The target was the carrier domain-containing protein from unclassified Devosia, possibly a single domain of it.

Target sequence: MTEAEARRLIVEALHQTARSFNNPVVSARLQAPDGDLELGELELDSLDLVEWSVEIEKRSGAALDTADLAAATRLSDVVKTVMAKAG

Starting nanobody sequence: QVQLQESGGGLVAAGGSLRLSCAASGNPIWKYVLGWYRQAPGKERELVASIRPRSRTDYADSVKGRFTISRDNAKNTVYLAMASLKPEDTAVYYCAAKSIFDNPDGALEESDVDYWGQGTQVTVSS

A model of the two together, with the target as the first chain:
Amino acid sequence: MTEAEARRLIVEALHQTARSFNNPVVSARLQAPDGDLELGELELDSLDLVEWSVEIEKRSGAALDTADLAAATRLSDVVKTVMAKAG
Amino acid sequence: QVQLQESGGGLVAAGGSLRLSCAASGNPIWKYVLGWYRQAPGKERELVASIRPRSRTDYADSVKGRFTISRDNAKNTVYLAMASLKPEDTAVYYCAAKSIFDNPDGALEESDVDYWGQGTQVTVSS
Repeated sequence: MTEAEARRLIVEALHQTARSFNNPVVSARLQAPDGDLELGELELDSLDLVEWSVEIEKRSGAALDTADLAAATRLSDVVKTVMAKAG
Repeated sequence: QVQLQESGGGLVAAGGSLRLSCAASGNPIWKYVLGWYRQAPGKERELVASIRPRSRTDYADSVKGRFTISRDNAKNTVYLAMASLKPEDTAVYYCAAKSIFDNPDGALEESDVDYWGQGTQVTVSS
């Protein structure tokens, strides 16, 4: 899969975690097709992270777990991990 | 793995204020539930304050309205602003962290703490 396709699936998965992103900077970066951000800006808790990893695997087929998210710092790190695992 | 280093402790008169800092290195603080514990001589260590994602905070009843926990992700630092200090607040204050990836989010329980700072002494004179 392409970088753009992987990013789209990851952001779609993020929106499925019952999180509302009311921060306009975060919203704008997520909407931009090549936007990036530090994952700390998402303010995800442990349940959000589990849900996000499950939704990413569902959409991409990549076996991503919370340990993979723990290793990431930026959204682009998650994109690279999904691309590597999905083939 | 994160290393925690406290600073800002000292001697202060009753009614005074201090601000403790906990500088983190090795990992970003957003990956943790962070808090402050304190231990007075002869007493068990107790949770003073904790901060979770979305800036959700918890405080011990004894410090509510006087202490404020906050964080600055850009500086990778957690703070404890202490006002209206009392002699009873005299203790060693410890920065504490629990990974948000290993356990469900909840109150920062002492048994769940993965990382401790070395502590900073706060002494409040009467």

All structures and outcomes here were computed predictions, and no affinity was measured.

The first candidate swapped binder Pro104 to Ile in CDR3 (numbering is sequential along each chain), and predicted affinity increased. Both residues only grazed target Ser46, but the backbone of binder Ile100 gained a hydrogen bond to that serine. Removing the proline ring may have let the loop settle against the target. This design became the running best.

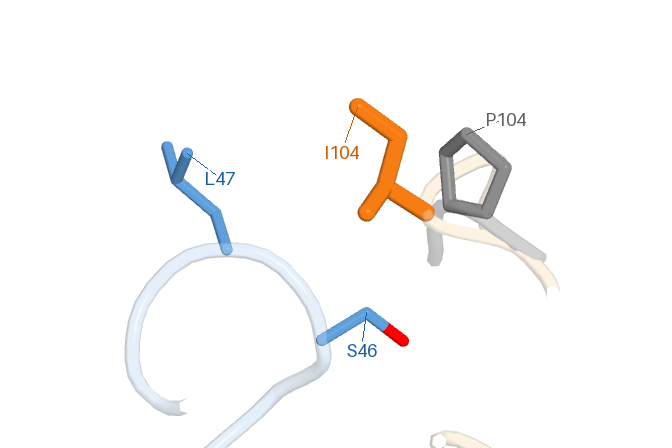
Pro104 to Ile beside target Ser46 and Leu47, with the old side chain gray, the new one orange and target residues blue. These views use one predicted model apiece and draw its polar contacts as dashes; some don't hold up in repeat predictions, and the text doesn't count them.

Pro53 to Ala and Arg54 to Leu, both in CDR2, were together disfavored by the calculation. Ala53 kept the proline's contact with target Asp45 but lost Leu44. Leu54 lay against target Arg19 and Glu43, relieving a clash of positive charges with Arg19 but giving up salt bridges to Asp45 and Asp48. Those bridges probably outweighed the repulsion, although the swaps were not separated.

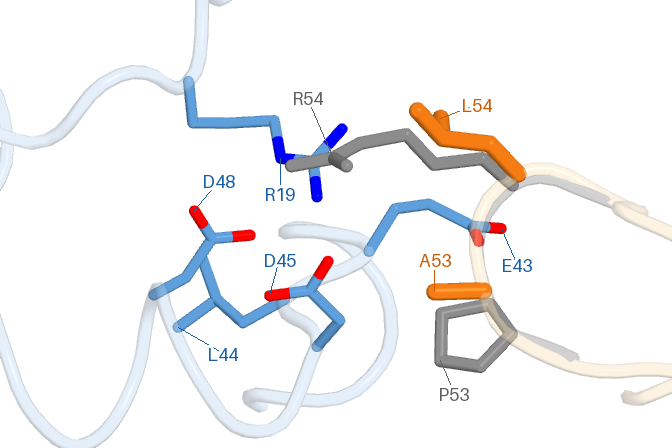
Pro53 to Ala and Arg54 to Leu near target Arg19, Leu44, Asp45 and Asp48.

Swapping Trp30 to Ser in CDR1 decreased predicted affinity sharply. The tryptophan had rested on target Leu39 and Gly40, and with serine the nanobody could not be placed reliably. A small polar side chain presumably could not cover the surface occupied by the indole ring.

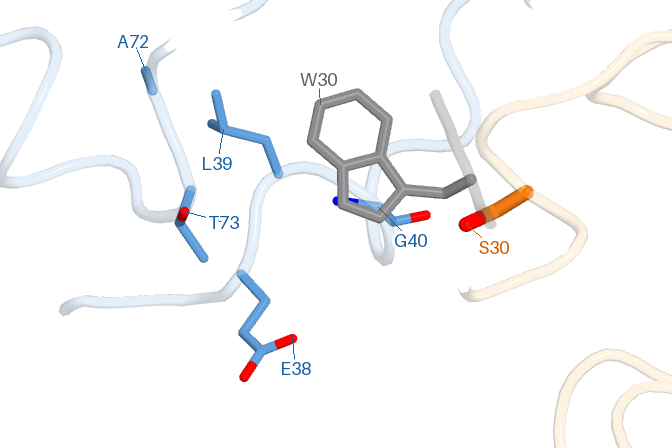
Trp30 to Ser near target Glu38, Leu39, Gly40 and Thr73.

The next candidate combined Phe101 to Tyr with Gly106 to Glu in CDR3, and the calculation favored it. Tyr101 retained the ring's contacts with target Leu49, Leu69 and Ala70, and added packing and a backbone hydrogen bond with Thr66. Where glycine had made no lasting contact, Glu106 hydrogen-bonded to both the side chain and backbone of target Ser46, despite the nearby negative charge of Asp45. Binder Trp30 also extended its contacts to target Glu38 and Thr73. Either swap could have supplied the gain, and both entered the running best.

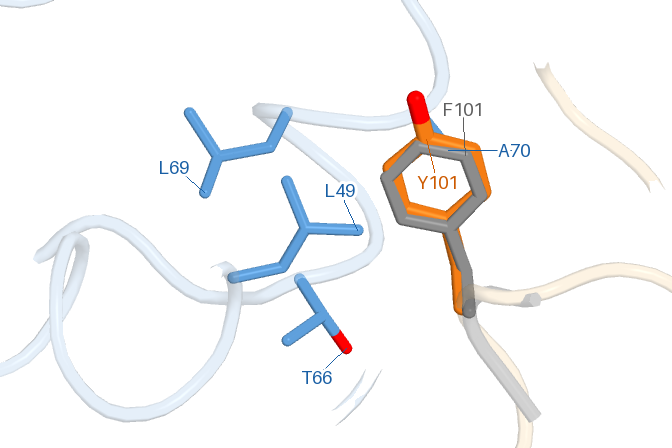
Phe101 to Tyr among target Leu49, Thr66, Leu69 and Ala70.

With Pro53 to Gly and Arg54 to Gly, predicted affinity decreased. Gly53 only brushed the target loop where proline had pressed on Leu44 and Asp45. Gly54 made a backbone hydrogen bond with target Glu43, but the arginine's salt bridges were gone. Binder Arg52 picked up a bridge to target Asp45, apparently too little to compensate, while binder Lys31 and Tyr101 lost hydrogen bonds to target Ala72 and Thr66, respectively.

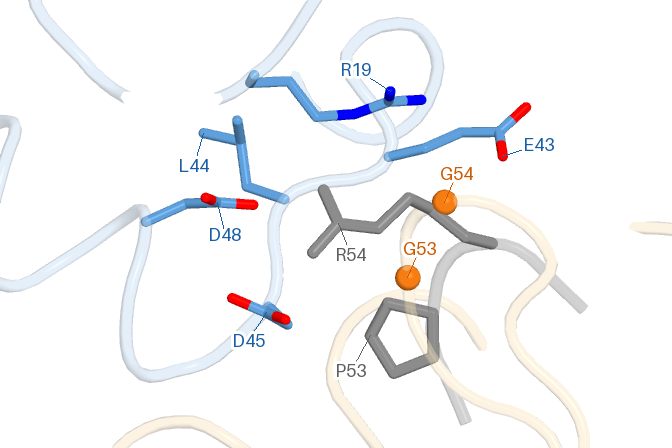
Pro53 to Gly and Arg54 to Gly beside target Glu43, Leu44, Asp45 and Asp48.

Arg54 to Gly paired with Ile100 to Leu was strongly disfavored. No dependable complex emerged, so only the old contacts offered clues. The pair removed the charge facing target Asp45 and Asp48 and reshaped the CDR3 side chain on target Leu49, perhaps loosening both patches at once.

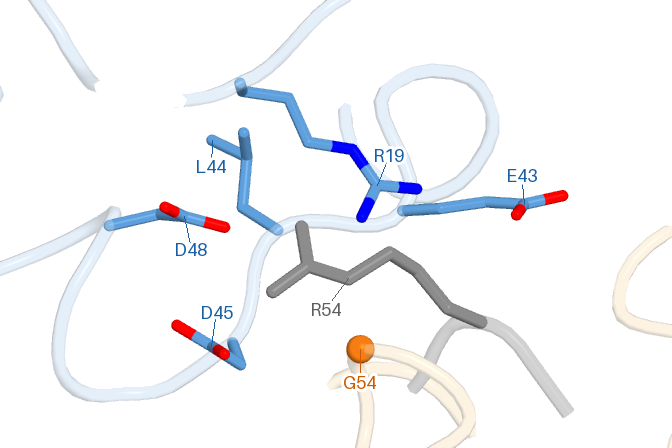
Arg54 to Gly with target Arg19, Glu43, Leu44, Asp45 and Asp48.

Combining Arg54 to Gly with Ala107 to Asn brought a large decrease in predicted affinity, and the binding geometry became uncertain. The missing salt bridges likely contributed. Binder Ala107 in CDR3 had made no persistent target contact, so the contacts did not explain any part played by asparagine.

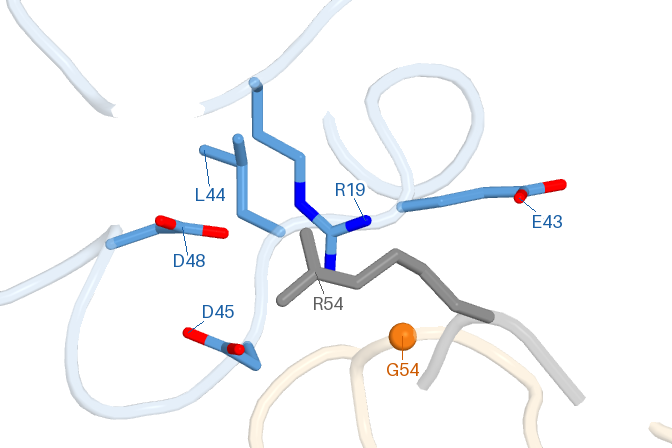
Arg54 to Gly facing target Glu43, Asp45 and Asp48.

Arg54 to Gly on its own was disfavored. The glycine only skimmed target Arg19 and Glu43, whereas arginine had packed against both, hydrogen-bonded to the Glu43 backbone and bridged to Asp45 and Asp48. This isolated the arginine's value, which probably came from reaching the acidic patch with a long, positive side chain. The milder loss also suggested that Leu100 and Asn107 had each added a penalty when combined with Gly54.

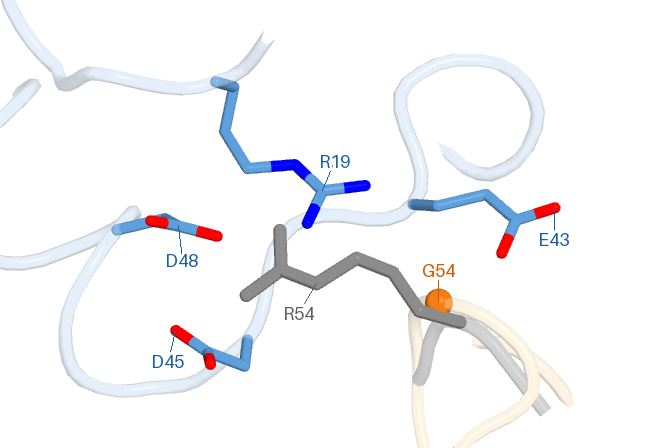
Arg54 to Gly beside target Arg19, Glu43, Asp45 and Asp48.

Predicted affinity fell steeply with Arg54 to Ile and Ile100 to Phe, and the nanobody had no well-defined placement. Isoleucine could not pair with the target's aspartates, and a rigid phenyl ring may have fitted poorly against target Leu49.

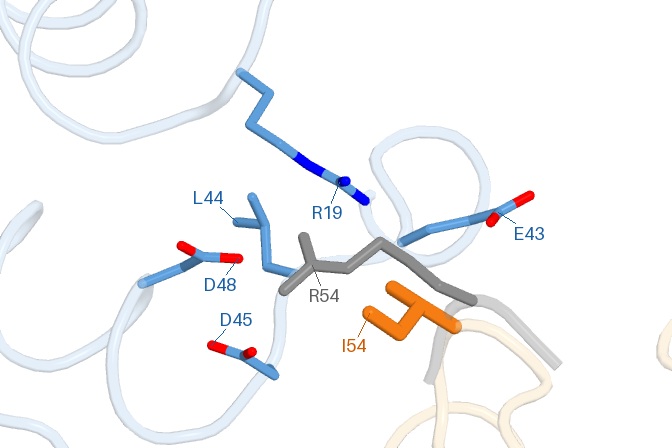
Arg54 to Ile, laid onto the earlier pose, near target Arg19, Asp45 and Asp48.

The single swap Ile104 to Gly was heavily disfavored. In the running best, the isoleucine had come to rest against target Leu47, while glycine only grazed Ser46. The backbone hydrogen bonds from binder Ile100 and Tyr101 to target Ser46 and Thr66 disappeared, as did the packing of binder Pro53 on target Leu44. Binder Trp30 and Asp105 gained hydrogen bonds, but the latter also approached the like-charged target Asp45. Such scattered changes suggested that isoleucine helped hold CDR3 in a shape that neither flexible glycine nor constrained proline supported as well.

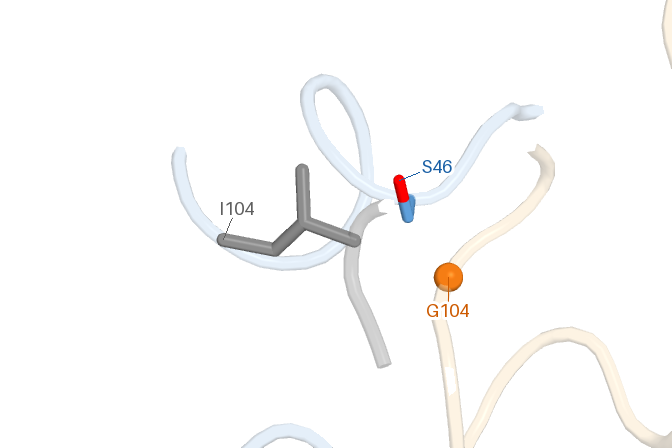
Ile104 to Gly beside target Ser46, with the old binder laid onto the new pose.

Changing Ile100 to Thr greatly decreased predicted affinity and left no reliable model of the complex. Isoleucine had packed against target Leu49 while its backbone bonded to Ser46. Threonine branches in the same place but is smaller and carries a hydroxyl, so the result pointed to a need for hydrophobic bulk here.

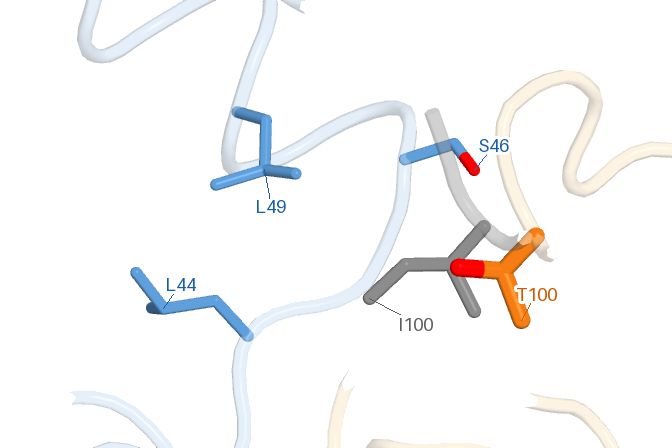
Ile100 to Thr near target Leu44, Ser46 and Leu49.

A candidate carrying Arg54 to Phe and Tyr101 to Lys was strongly disfavored, with its position on the target unresolved. It removed a positive charge from the acidic patch and introduced one where a ring had met target Leu49, Leu69 and Ala70. Both looked like chemical mismatches, though their shares could not be separated.

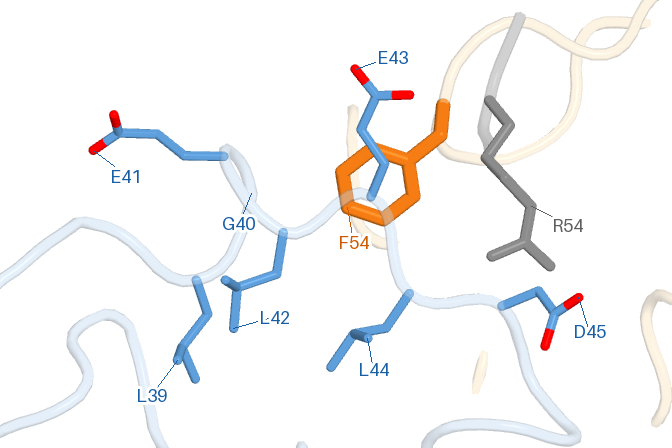
Arg54 to Phe, laid onto the earlier pose, along target Leu39 through Asp45.

For Arg54 to Val with Tyr101 to Phe, the decrease in predicted affinity was large, and no trustworthy pose was found. Phenylalanine had occupied position 101 in the starting interface, which made the lost salt bridges the likelier cause. A contribution from removing the tyrosine hydroxyl remained possible.

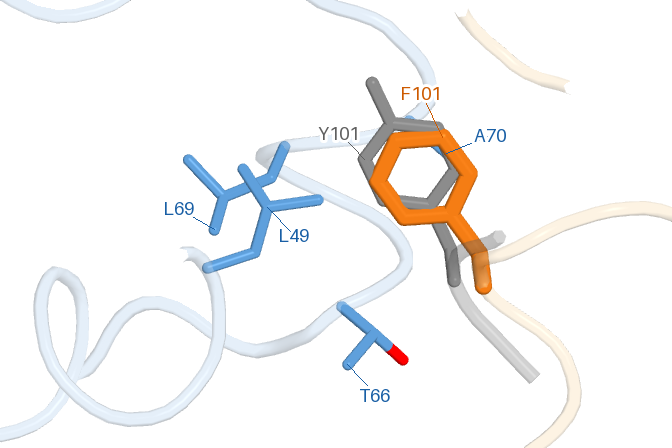
Tyr101 to Phe among target Leu49, Thr66, Leu69 and Ala70.

Arg54 to Ile together with Ile100 to Pro was heavily disfavored by the calculation. The new contacts could not be read with confidence. Besides the loss of charge in CDR2, proline may have distorted the CDR3 backbone that bonded to target Ser46 and reduced the packing against Leu49.

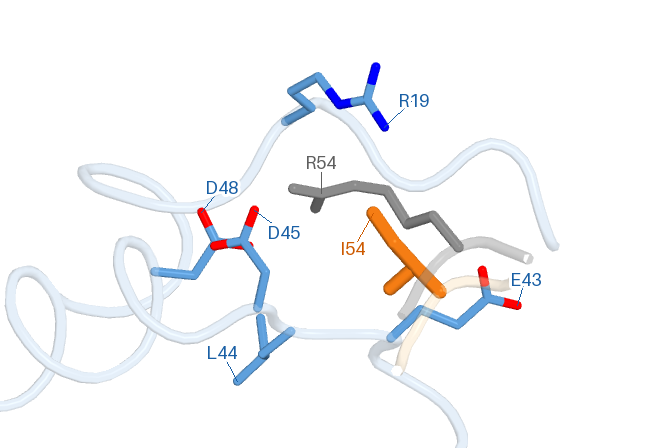
Arg54 to Ile, overlaid on the earlier pose, with target Glu43, Asp45 and Asp48.

In CDR1, Pro28 to Ile and Trp30 to Leu decreased predicted affinity sharply, leaving the complex poorly defined. Pro28 had scarcely reached target Thr73, whereas Trp30 had spanned Glu38, Leu39, Gly40 and Thr73. Together with the serine result, this suggested that the site needed a broad ring, although replacing the proline could also have altered the loop.

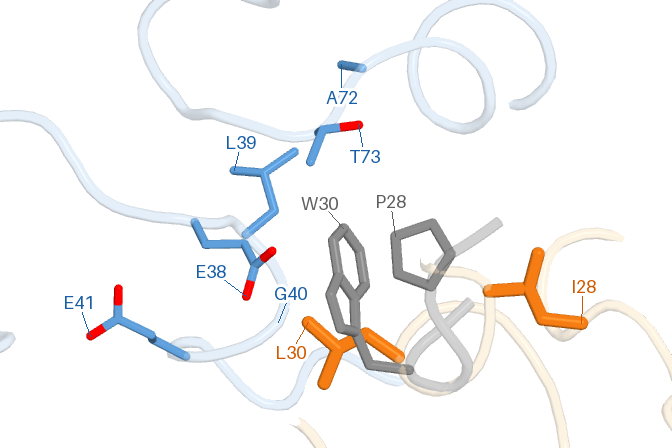
Pro28 to Ile and Trp30 to Leu, laid onto the earlier pose, near target Glu38, Leu39, Gly40 and Thr73.

The pairing of Pro53 to Ile with Ile100 to Leu was disfavored. Ile53 added target Glu43 to the proline's contacts, but Leu100 lost the packing on target Leu49 and the bond to Ser46, and only brushed Leu44. Binder Tyr101 shifted toward target Asp45 and Ser46, losing its contact with Leu69 and its bond to Thr66. Binder Asn103 also lost a backbone bond to target Ser46. The extra CDR2 packing apparently did not offset the rearranged CDR3.

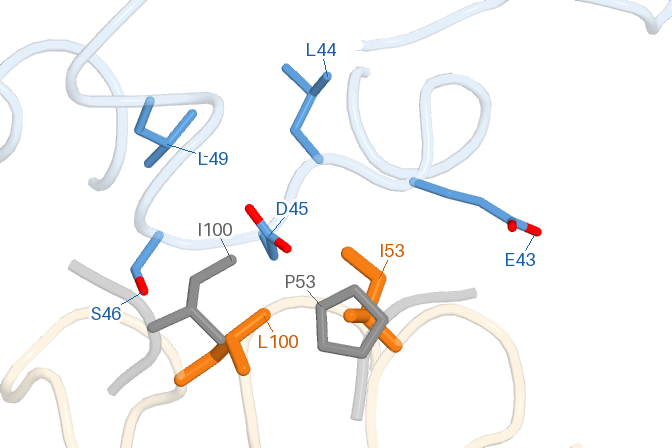
Pro53 to Ile and Ile100 to Leu near target Glu43, Leu44, Asp45, Ser46 and Leu49.

Tyr101 to Ser produced a large drop in predicted affinity, with no convincing bound arrangement. Serine kept a hydroxyl but lacked the ring that had covered target Leu49, Thr66, Leu69 and Ala70, implying that this largely nonpolar packing was the position's main contribution.

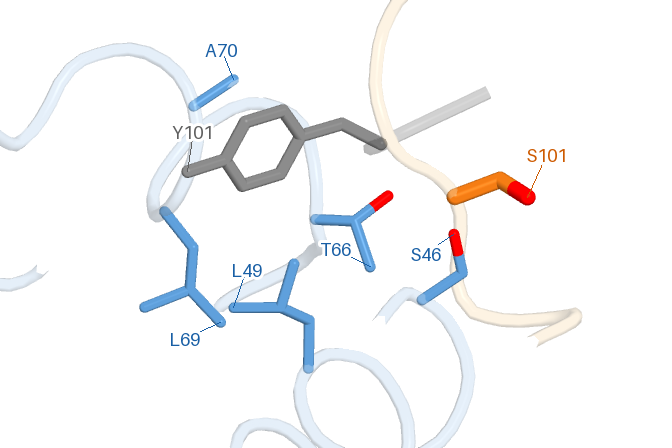
Tyr101 to Ser, laid onto the earlier pose, among target Leu49, Thr66, Leu69 and Ala70.

Asp102 to Glu and Asp112 to Ser, both in CDR3, were together strongly favored by the calculation. Neither position touched the target consistently before or after, so the contacts did not explain the gain. A change in loop conformation, or less negative charge near an acidic target surface, might have been responsible. Both swaps joined the running best.

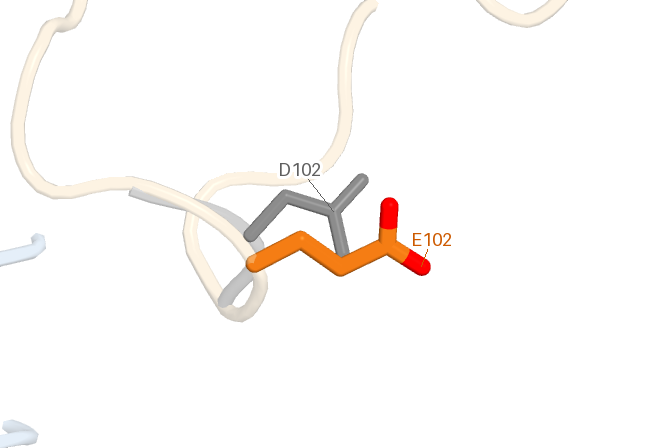
Asp102 to Glu, with no target residue close enough to be drawn.

With Lys31 to Leu and Tyr101 to Phe, predicted affinity decreased greatly, and the nanobody's placement became unreliable. Lys31 in CDR1 had donated hydrogen bonds to the backbone of target Ala70 and Ala72, which a leucine side chain cannot do. That loss was a plausible cause, but the accompanying return to phenylalanine prevented a firm assignment.

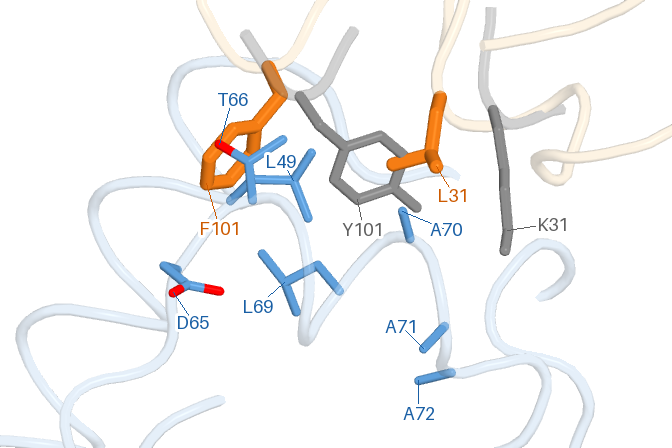
Lys31 to Leu and Tyr101 to Phe near target Leu49, Thr66, Leu69, Ala70 and Ala72.

The overall best carried Phe101 to Tyr, Asp102 to Glu, Pro104 to Ile, Gly106 to Glu and Asp112 to Ser. The calculation favored it strongly over the start and modelled its interface with confidence.

Final nanobody sequence: QVQLQESGGGLVAAGGSLRLSCAASGNPIWKYVLGWYRQAPGKERELVASIRPRSRTDYADSVKGRFTISRDNAKNTVYLAMASLKPEDTAVYYCAAKSIYENIDEALEESSVDYWGQGTQVTVSS

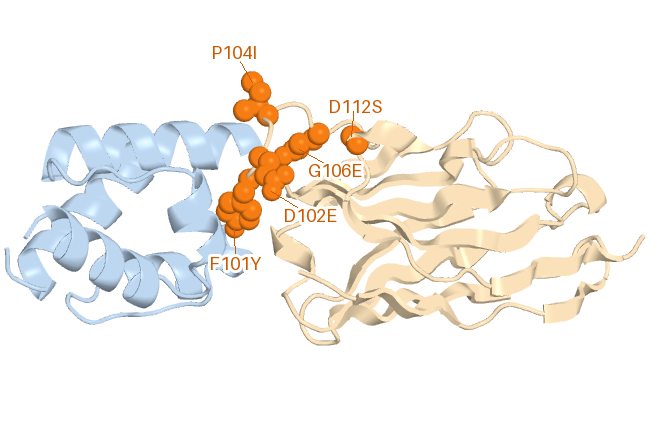
The final complex, with the target pale blue, the binder pale orange and side chains that differ from the start as orange spheres.

The predictions favored a binder with large nonpolar side chains at its main packing sites: Trp30 across target Glu38, Leu39, Gly40 and Thr73, Ile100 on target Leu49, and an aromatic ring at 101 against target Leu49, Leu69 and Ala70. They also favored positive charge facing the acidic patch. Binder Arg54 bridged to target Asp45 and Asp48, flanked by binder Pro53 on target Leu44 and Asp45, and by the untested binder Arg56, which also paired with target Asp45.

Around these, the preferred design had binder Lys31 bonding to the backbone of target Ala70 and Ala72, and a CDR3 gathered around target Ser46 through Glu106, Ile104 and the backbones of Ile100 and Asn103. Binder Glu102 and Ser112 were favored as a pair without steady target contact. The swaps to avoid, by these predictions, were small polar residues at binder positions 30, 100 or 101, glycine at 104 and uncharged replacements for Arg54. Replacing Lys31 or Pro53 was also disfavored, though only ever tried alongside another swap.